Biochemist: How does a binder grip a helical surface where small hydrophobic side chains sit among long, charged arginines? That is the problem at this site on the copper homeostasis protein CutC homolog from Bacteroidota.

The target: MIKAPFLLEACVETLPQAVQAAARGAHQLELCANLAQGGLTPSLELTGAVLQAVSIPVKVMIRPRAGDFVFPAAKIQEMRRSIVAFQALGVAHFVIGMATAAGYLDTAAIRDLATAFPDARFTVHKVIDEVRDPLPAIDALNTIPNIRSILTSGGAPTALAGAAAIRLFQSRLLAGRTVVAAGKITANNLAEVHAAIGATAYHGRKILGDLD

The starting minibinder: DEEDEEEDPVEFTPEEQRQFDEALELFPDLLRTSPGAYREYARYGDRMTTRRFVRMVQRYARQ

Predicted starting complex, target first:
């Protein structure tokens, strides 16, 4: 029996890319600025334009600077005011990630942020691929009701290389939460990646071909 | 003179935290009711220090 279709999440940084991804069948978008640096918080103006132009869900990256994910208090306050501003535009789903100086997922900081915005949903981004002890981290995330998904390449450079770890993360997340598989997933390799992973959601800049 | 503003401190004093909390409480309504506040935040918000954010909110709230 062939399983139900999986969701395609396109990672985009411009209005034309968002419109093209939706027209090509994306089920949801992750909207960022500056994908060359791994994706930062997009502008309010771009986000508003994208929300007006597409009818599919739009997740917004909340990442106030390039570099590591060990944020001082001022950056966490910047993340909070950004979430307030995007909620005013109607954004309901945010992408976050924070780490401790010791290299663990900062589950306490993530809990504080998620608890401050109980009407929002959150994805924890690929910081999970950089941290020590990701399985205990996932156990902690399972206790936070509005953390709904993780975005991961299984700690590997590509989704295919990380397939075993991604499957393990899928088994560790509570039912109703989603692993969004990532890592050089394109329109050309998606069938192979799905055969290896069996996830319900896949993410990529080129997952629906080249955009622009 | 906004160009001379220093970086945010590593930690905020209780008073600074209180000012930020107050500013954040006012901010949703300012975005809805003040075109000037909306435009300033949309244009510069990704480059604002916490002190600059607080001053922006206070400035527009007085109007």
């Amino acid at each position: 029996m062939i399983k139900a279709p999986f969701l395609l999440e396109a990672c985009v940084e411009t209005l034309p890319q968002a419109v093209q991804a939706a027209a090509r069948g994306a089920h949801q978008l992750e909207l960022c600025a500056n994908l060359a640096q791994g994706g930062l918080t997009p502008s309010l103006e771009l986000t508003g334009a994208v929300l007006q132009a597409v009818s599919i869900p739009v997740k917004v990256m909340i990442r106030p600077r390039a570099g590591d994910f060990v944020f001082p208090a001022a950056k966490i306050q910047e993340m909070r005011r950004s979430i307030v501003a995007f909620q005013a535009l109607g954004v309901a789903h945010f992408v976050i990630g924070m780490a401790t100086a010791a290299g663990y997922l900062d589950t306490a900081a993530i809990r504080d942020l998620a608890t401050a915005f109980p009407d929002a949903r959150f994805t924890v981004h690929k910081v999970i691929d950089e941290v020590r002890d990701p399985l205990p981290a996932i156990d902690a995330l399972n206790t936070i009701p509005n953390i709904r998904s993780i975005l991961t390449s299984g700690g590997a450079p590509t989704a295919l290389a990380g397939a075993a770890a991604i499957r393990l993360f899928q088994s560790r997340l509570l039912a109703g939460r989603t692993v969004v598989a990532a890592g050089k997933i394109t329109a050309n390799n998606l069938a192979e990646v799905h055969a290896a992973i069996g996830a319900t959601a896949y993410h990529g800049r080129k997952i629906l071909g080249d955009l622009d | 003179d906004e160009e001379d503003e220093e970086e945010d401190p590593v930690e905020f004093t209780p008073e600074e935290q209180r000012q930020f909390d107050e500013a954040l409480e006012l901010f949703p309504d300012l975005l809805r009711t003040s075109p000037g506040a909306y435009r300033e935040y949309a244009r510069y918000g990704d480059r604002m220090t916490t002190r600059r954010f607080v001053r922006m909110v206070q400035r527009y709230a007085r109007q």

Structural biologist: It has to cover nonpolar surface without stranding polar groups away from water. All the structures and outcomes I describe are computed rather than measured, so real binding may differ.

Biochemist: Consider p.Leu24Trp in the binder. Does it raise, lower, or preserve binding?

Structural biologist: It lowers predicted binding sharply. Leu24, in helix 1, rests against target Arg80, Arg81 and Val84. With tryptophan, no reliable binding arrangement emerges, perhaps because the rigid ring cannot fit. The starting design remains our baseline, the best so far.

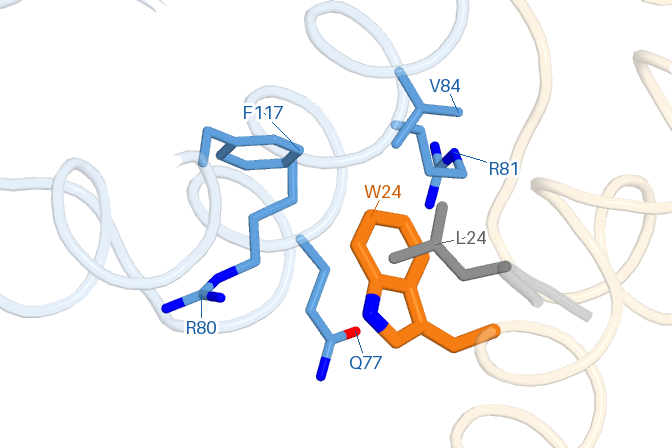
The p.Leu24Trp swap, with the old side chain gray, the new one orange, and target residues including Arg80, Arg81 and Val84 blue. These views use one predicted model apiece and draw its polar contacts as dashes; a bond that most other predictions lack is treated as absent in the text.

Biochemist: Assuming the p.Phe20Leu mutant were built, would it beat the baseline?

Structural biologist: Probably not; it is predicted to fall far short. Phe20 in helix 1 lies against target Gln77, and with leucine the binder's placement becomes uncertain. A broad aromatic face may cover that glutamine better.

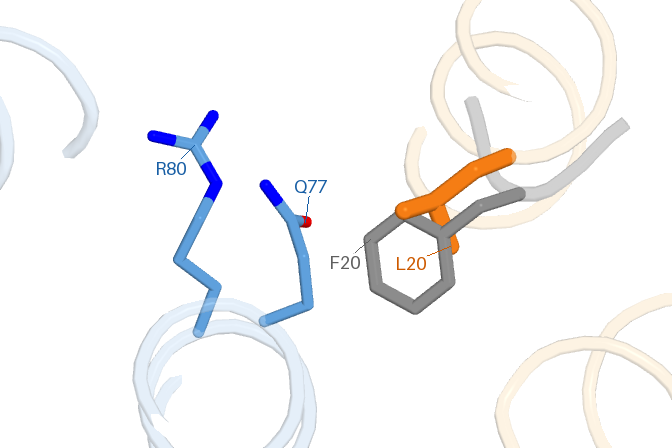
The p.Phe20Leu swap beside target Gln77 and Arg80.

Biochemist: Would p.Phe12Tyr + p.Tyr38Ala make it bind any differently?

Structural biologist: Yes, more strongly in the prediction, so both swaps enter the baseline. Loop residue 12 shifts from target Ala73 and Ala74 to Ala74 and Gln77. In helix 2, Tyr38 only grazes target Leu44 and Leu89, and alanine makes no lasting contact. Binder Thr50 gains a hydrogen bond to target Gln77, while binder Ala42 leaves target Leu44. Neither swap can take the credit alone.

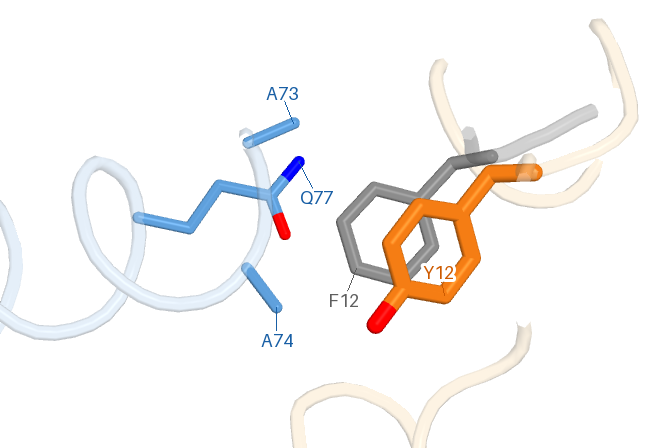
The p.Phe12Tyr swap with target Ala73, Ala74 and Gln77.

Biochemist: If the baseline acquires p.Phe27Trp + p.Tyr41Trp, which direction does binding move?

Structural biologist: Steeply downward, by prediction. Phe27 in helix 1 touches target Arg81 and Val84. Tyr41 in helix 2 meets target Leu44, Arg81 and Ala85, and hydrogen-bonds to that arginine. The mutant has no convincing docked position; added bulk or the missing hydroxyl could be responsible.

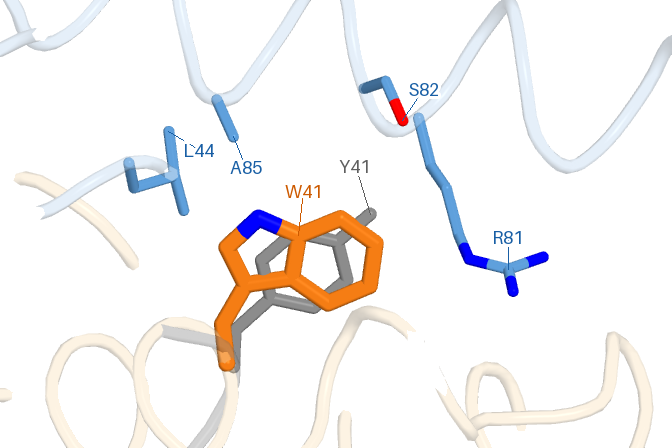
The p.Tyr41Trp swap laid onto the earlier design's pose, with target Leu44, Arg81, Ser82 and Ala85.

Biochemist: True or false: p.Thr50Asn would favor binding.

Structural biologist: True, and the predicted gain is large. In helix 3, threonine hydrogen-bonds to target Gln77, whereas asparagine bonds to the target's Ala74 backbone and to Arg81. Its amide both donates and accepts, which probably suits it to bridging them. This becomes the baseline.

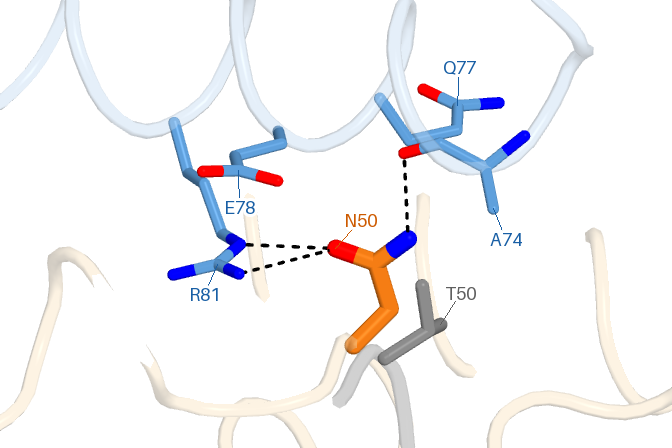
The p.Thr50Asn swap among target Ala74, Gln77, Glu78 and Arg81.

Biochemist: Consider p.Ala38Phe. Does it raise, lower, or preserve binding?

Structural biologist: It preserves predicted binding. The ring reaches target Leu89, which alanine does not, but that contact apparently adds little. Ala38 stays.

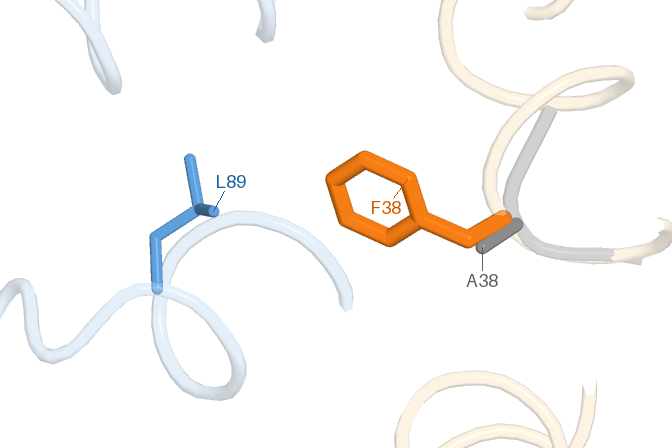
The p.Ala38Phe swap beside target Leu89.

Biochemist: If built, would p.Glu7Asp beat the baseline?

Structural biologist: Probably not; they are modelled as about even. Neither acidic side chain engages the target steadily from this loop, so Glu7 stays.

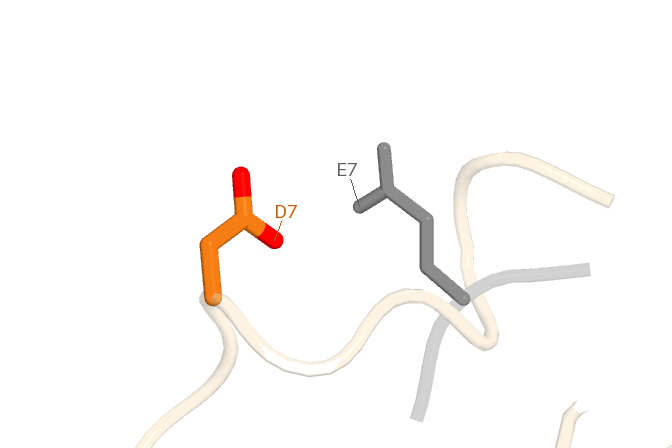
The p.Glu7Asp swap, with the old binder laid onto the new pose and no target residue near enough to draw.

Biochemist: Would p.Phe27Leu leave it binding any differently?

Structural biologist: Yes, it is expected to bind more weakly. Phenylalanine spans target Arg81, Val84 and Ala85, while leucine reaches only Val84. Binder Leu31 also loses target Val84, and binder Tyr41 stops packing against target Arg81, suggesting that the ring supports its neighbors.

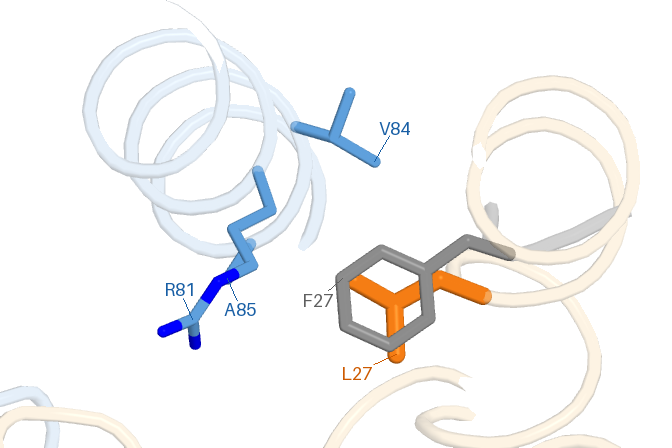
The p.Phe27Leu swap with target Arg81, Val84 and Ala85.

Biochemist: Suppose the baseline acquires p.Leu24Met. Which way does binding move?

Structural biologist: Probably nowhere; the prediction stays flat. Methionine lies along target Arg80 and Arg81 just as leucine does, so either aliphatic chain seems to suit the arginines' hydrocarbon stems. Leu24 is kept.

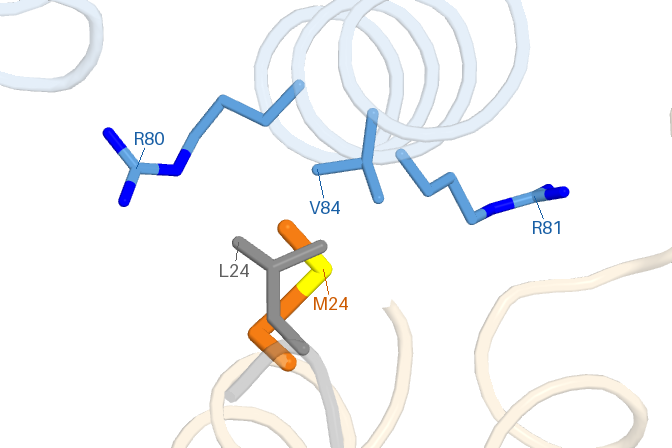
The p.Leu24Met swap with target Arg80, Arg81 and Val84.

Biochemist: True or false: p.Ala42Asp + p.Arg47Lys would favor binding.

Structural biologist: False; the pair is predicted to disfavor it. In this baseline, Ala42 of helix 2 touches target Leu44. Aspartate meets target Ser43 and hydrogen-bonds to the Leu44 backbone, but sits near the target's negative Glu45. Binder Phe20 gains contact with target Arg81, and loop residue 47 has no steady contact either way. Repulsion may outweigh the gains, though the swaps are not separated.

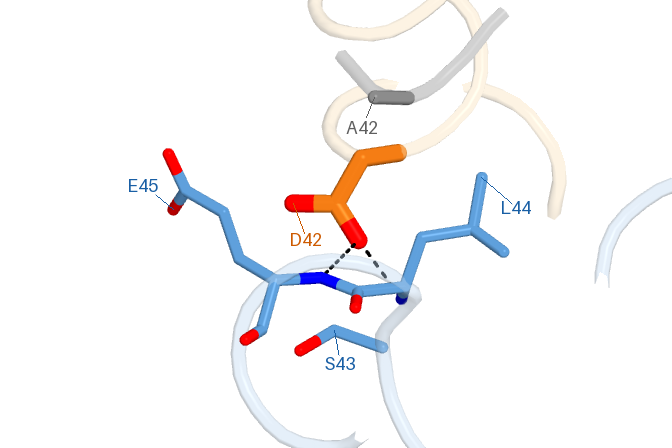
The p.Ala42Asp swap near target Ser43, Leu44 and Glu45.

Biochemist: Take p.Pro28Phe. Does it raise, lower, or preserve binding?

Structural biologist: It greatly lowers computed binding. Pro28 in helix 1 touches target Val84. Phenylalanine extends to target Gln87 and Ala88 too, but binder Leu31 loses its hold on Val84. The ring may prop the surfaces apart despite its wider reach.

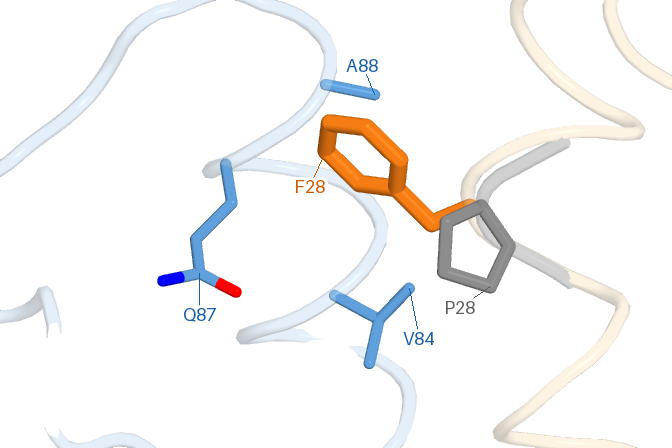
The p.Pro28Phe swap with target Val84, Gln87 and Ala88.

Biochemist: Assuming p.Leu24Phe + p.Phe27Leu were built, would it beat the baseline?

Structural biologist: Probably not; the prediction puts it far behind. Residue 24 adds target Val84 to its arginine contacts, residue 27 loses target Ala85, and binder Leu31 leaves target Val84 and Ala88. Since p.Phe27Leu alone costs less, the ring at 24 probably adds to the damage.

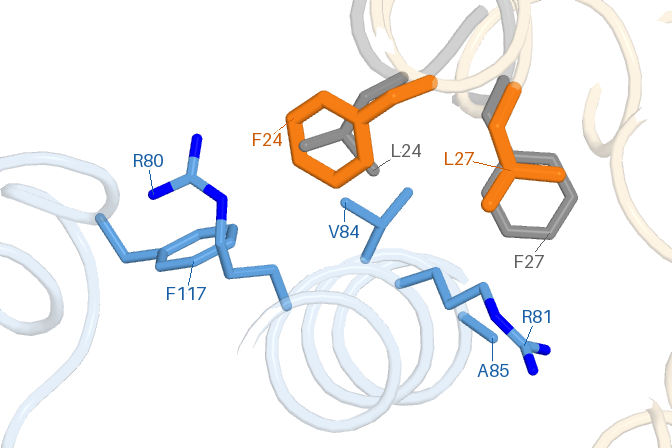
The p.Leu24Phe + p.Phe27Leu swaps with target Arg80, Arg81, Val84 and Ala85.

Biochemist: Would p.Phe20Gln + p.Asn50Phe bind any differently?

Structural biologist: Yes, far more weakly, as modelled. The swaps remove the ring against target Gln77 and the amide linking target Ala74 and Arg81. No trustworthy complex emerges, so I cannot apportion the loss.

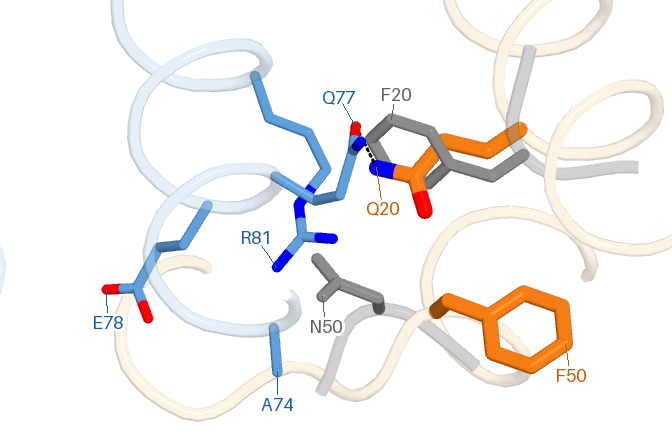
The p.Phe20Gln + p.Asn50Phe swaps with target Ala74, Gln77, Glu78 and Arg81.

Biochemist: If the baseline picks up p.Met48Phe, where does binding go?

Structural biologist: Far downward, the prediction says. Loop residue Met48 hydrogen-bonds to target Arg81 through its backbone, and the mutant cannot be placed with confidence. Phenylalanine has the same backbone, so that contact alone does not explain the result.

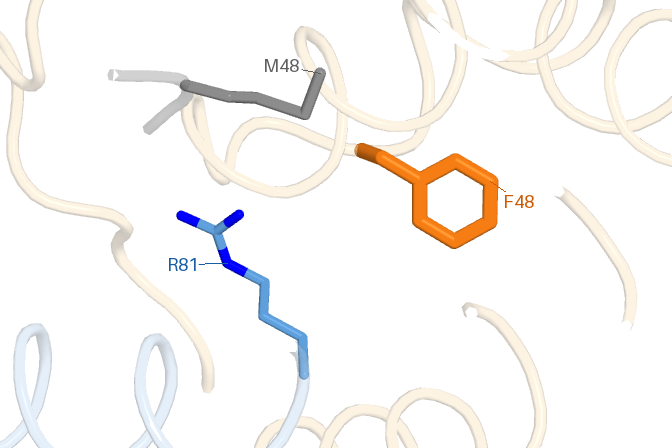
The p.Met48Phe swap laid onto the earlier design's pose, beside target Arg81.

Biochemist: True or false: p.Tyr41Phe + p.Ala42Asn would favor binding.

Structural biologist: False; expected binding drops heavily. Phe41 keeps target Leu44 and Ala85 but loses tyrosine's packing and hydrogen bond with target Arg81, while residue 42 still touches Leu44. That arginine gains packing from binder Met48 but loses binder Phe27 and the backbone bond from binder Gly45. Binder Leu31 also leaves target Val84. The hydroxyl may organize this network, although Asn42 could share the blame.

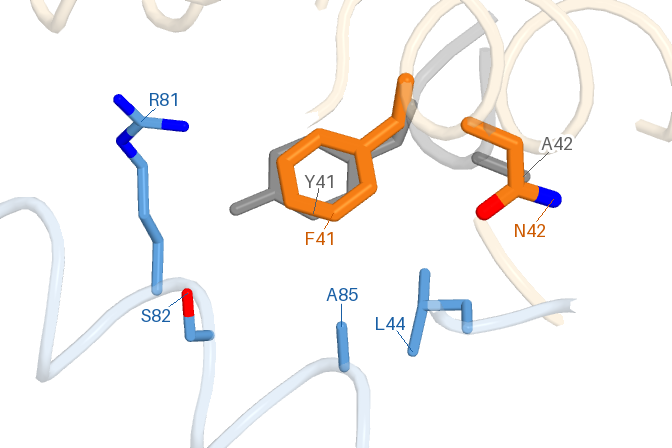
The p.Tyr41Phe + p.Ala42Asn swaps with target Leu44, Arg81, Ser82 and Ala85.

Biochemist: Consider p.Asp8Thr. Is binding raised, lowered, or preserved?

Structural biologist: Preserved, in the prediction. Either loop residue rests against target Ala74, so the charge seems unimportant. Asp8 stays.

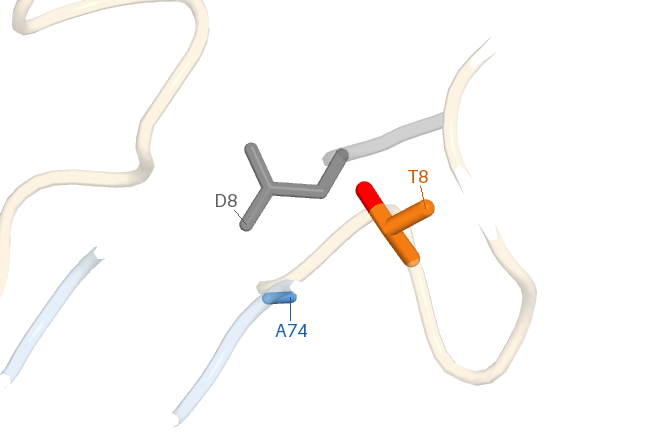
The p.Asp8Thr swap beside target Ala74.

Biochemist: Would a p.Leu24Tyr mutant beat the baseline?

Structural biologist: Probably not; computed binding falls far short. Tyrosine keeps target Arg81, touches target Gln77 and hydrogen-bonds to its backbone, but gives up target Arg80. As with tryptophan and phenylalanine, an aromatic ring seems to fit poorly here.

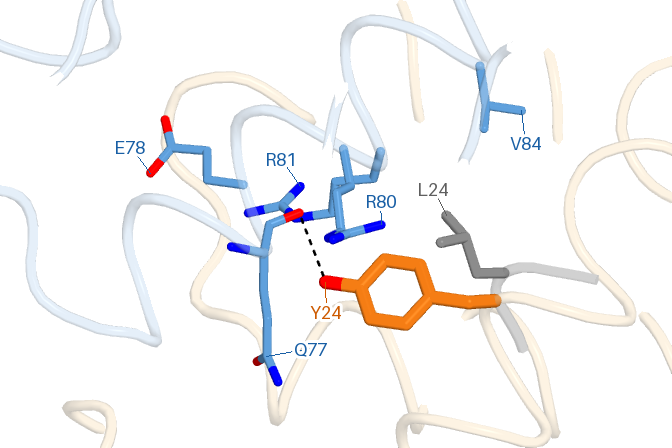
The p.Leu24Tyr swap with target Gln77, Arg80, Arg81 and Val84.

Biochemist: Would p.Pro28Ala leave it binding any differently?

Structural biologist: Yes, more strongly by prediction, and it becomes the baseline. Alanine only brushes target Val84, where proline sits against it. Binder Phe20 gains target Arg81, while binder Tyr12 loses target Ala74. These contacts do not clearly explain the gain; replacing proline may let helix 1 settle more comfortably.

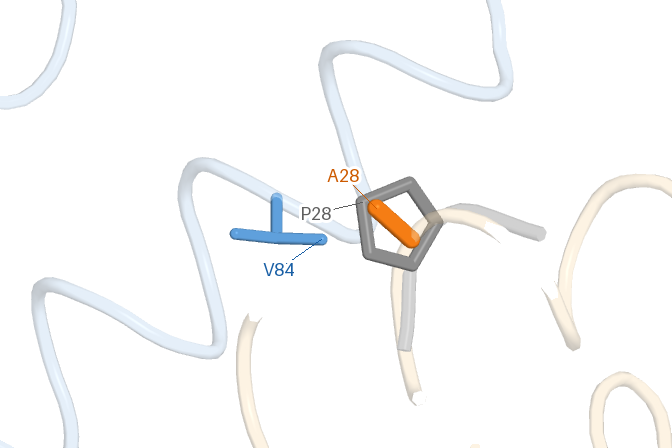
The p.Pro28Ala swap beside target Val84.

Biochemist: Which design comes out best overall?

Structural biologist: The one carrying p.Phe12Tyr + p.Pro28Ala + p.Tyr38Ala + p.Thr50Asn. It is predicted to bind far better than the start, with a confidently modelled interface.

Its sequence: DEEDEEEDPVEYTPEEQRQFDEALELFADLLRTSPGAAREYARYGDRMTNRRFVRMVQRYARQ

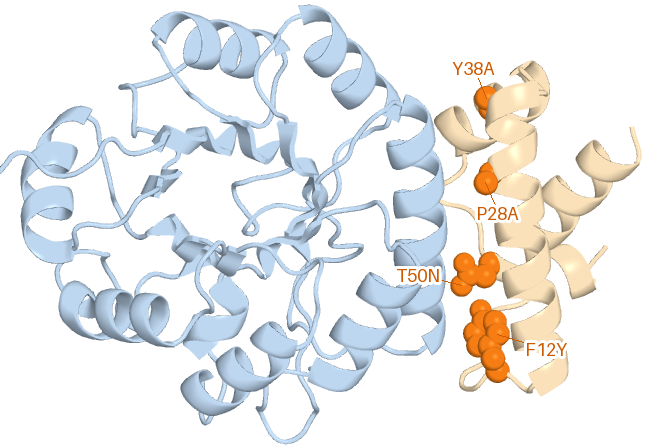
The whole final complex, with the target pale blue, the binder pale orange, and side chains that differ from the start as orange spheres.

Biochemist: So what does this target want from a binder?

Structural biologist: The predictions favor surrounding target Arg81 with hydrogen bonds from the binder's Tyr41, Asn50 and the backbone of Gly45 and Met48. Nearby, they favor phenylalanine at binder positions 20 and 27, against target Gln77 and the Val84–Ala85 patch respectively, an aliphatic leucine or methionine at 24, and a small alanine at 28. Binder Leu31 and Phe53 add packing, binder Gln17 hydrogen-bonds to target Gln77, and binder Asp21 forms a salt bridge with target Arg80, though no mutant tests those positions.

They disfavor aromatic rings at binder positions 24, 28 and 48 and, less certainly, replacing Tyr41 or putting an acid near target Glu45. A new contact seems worth little if it disturbs the fit around target Arg81 and Val84.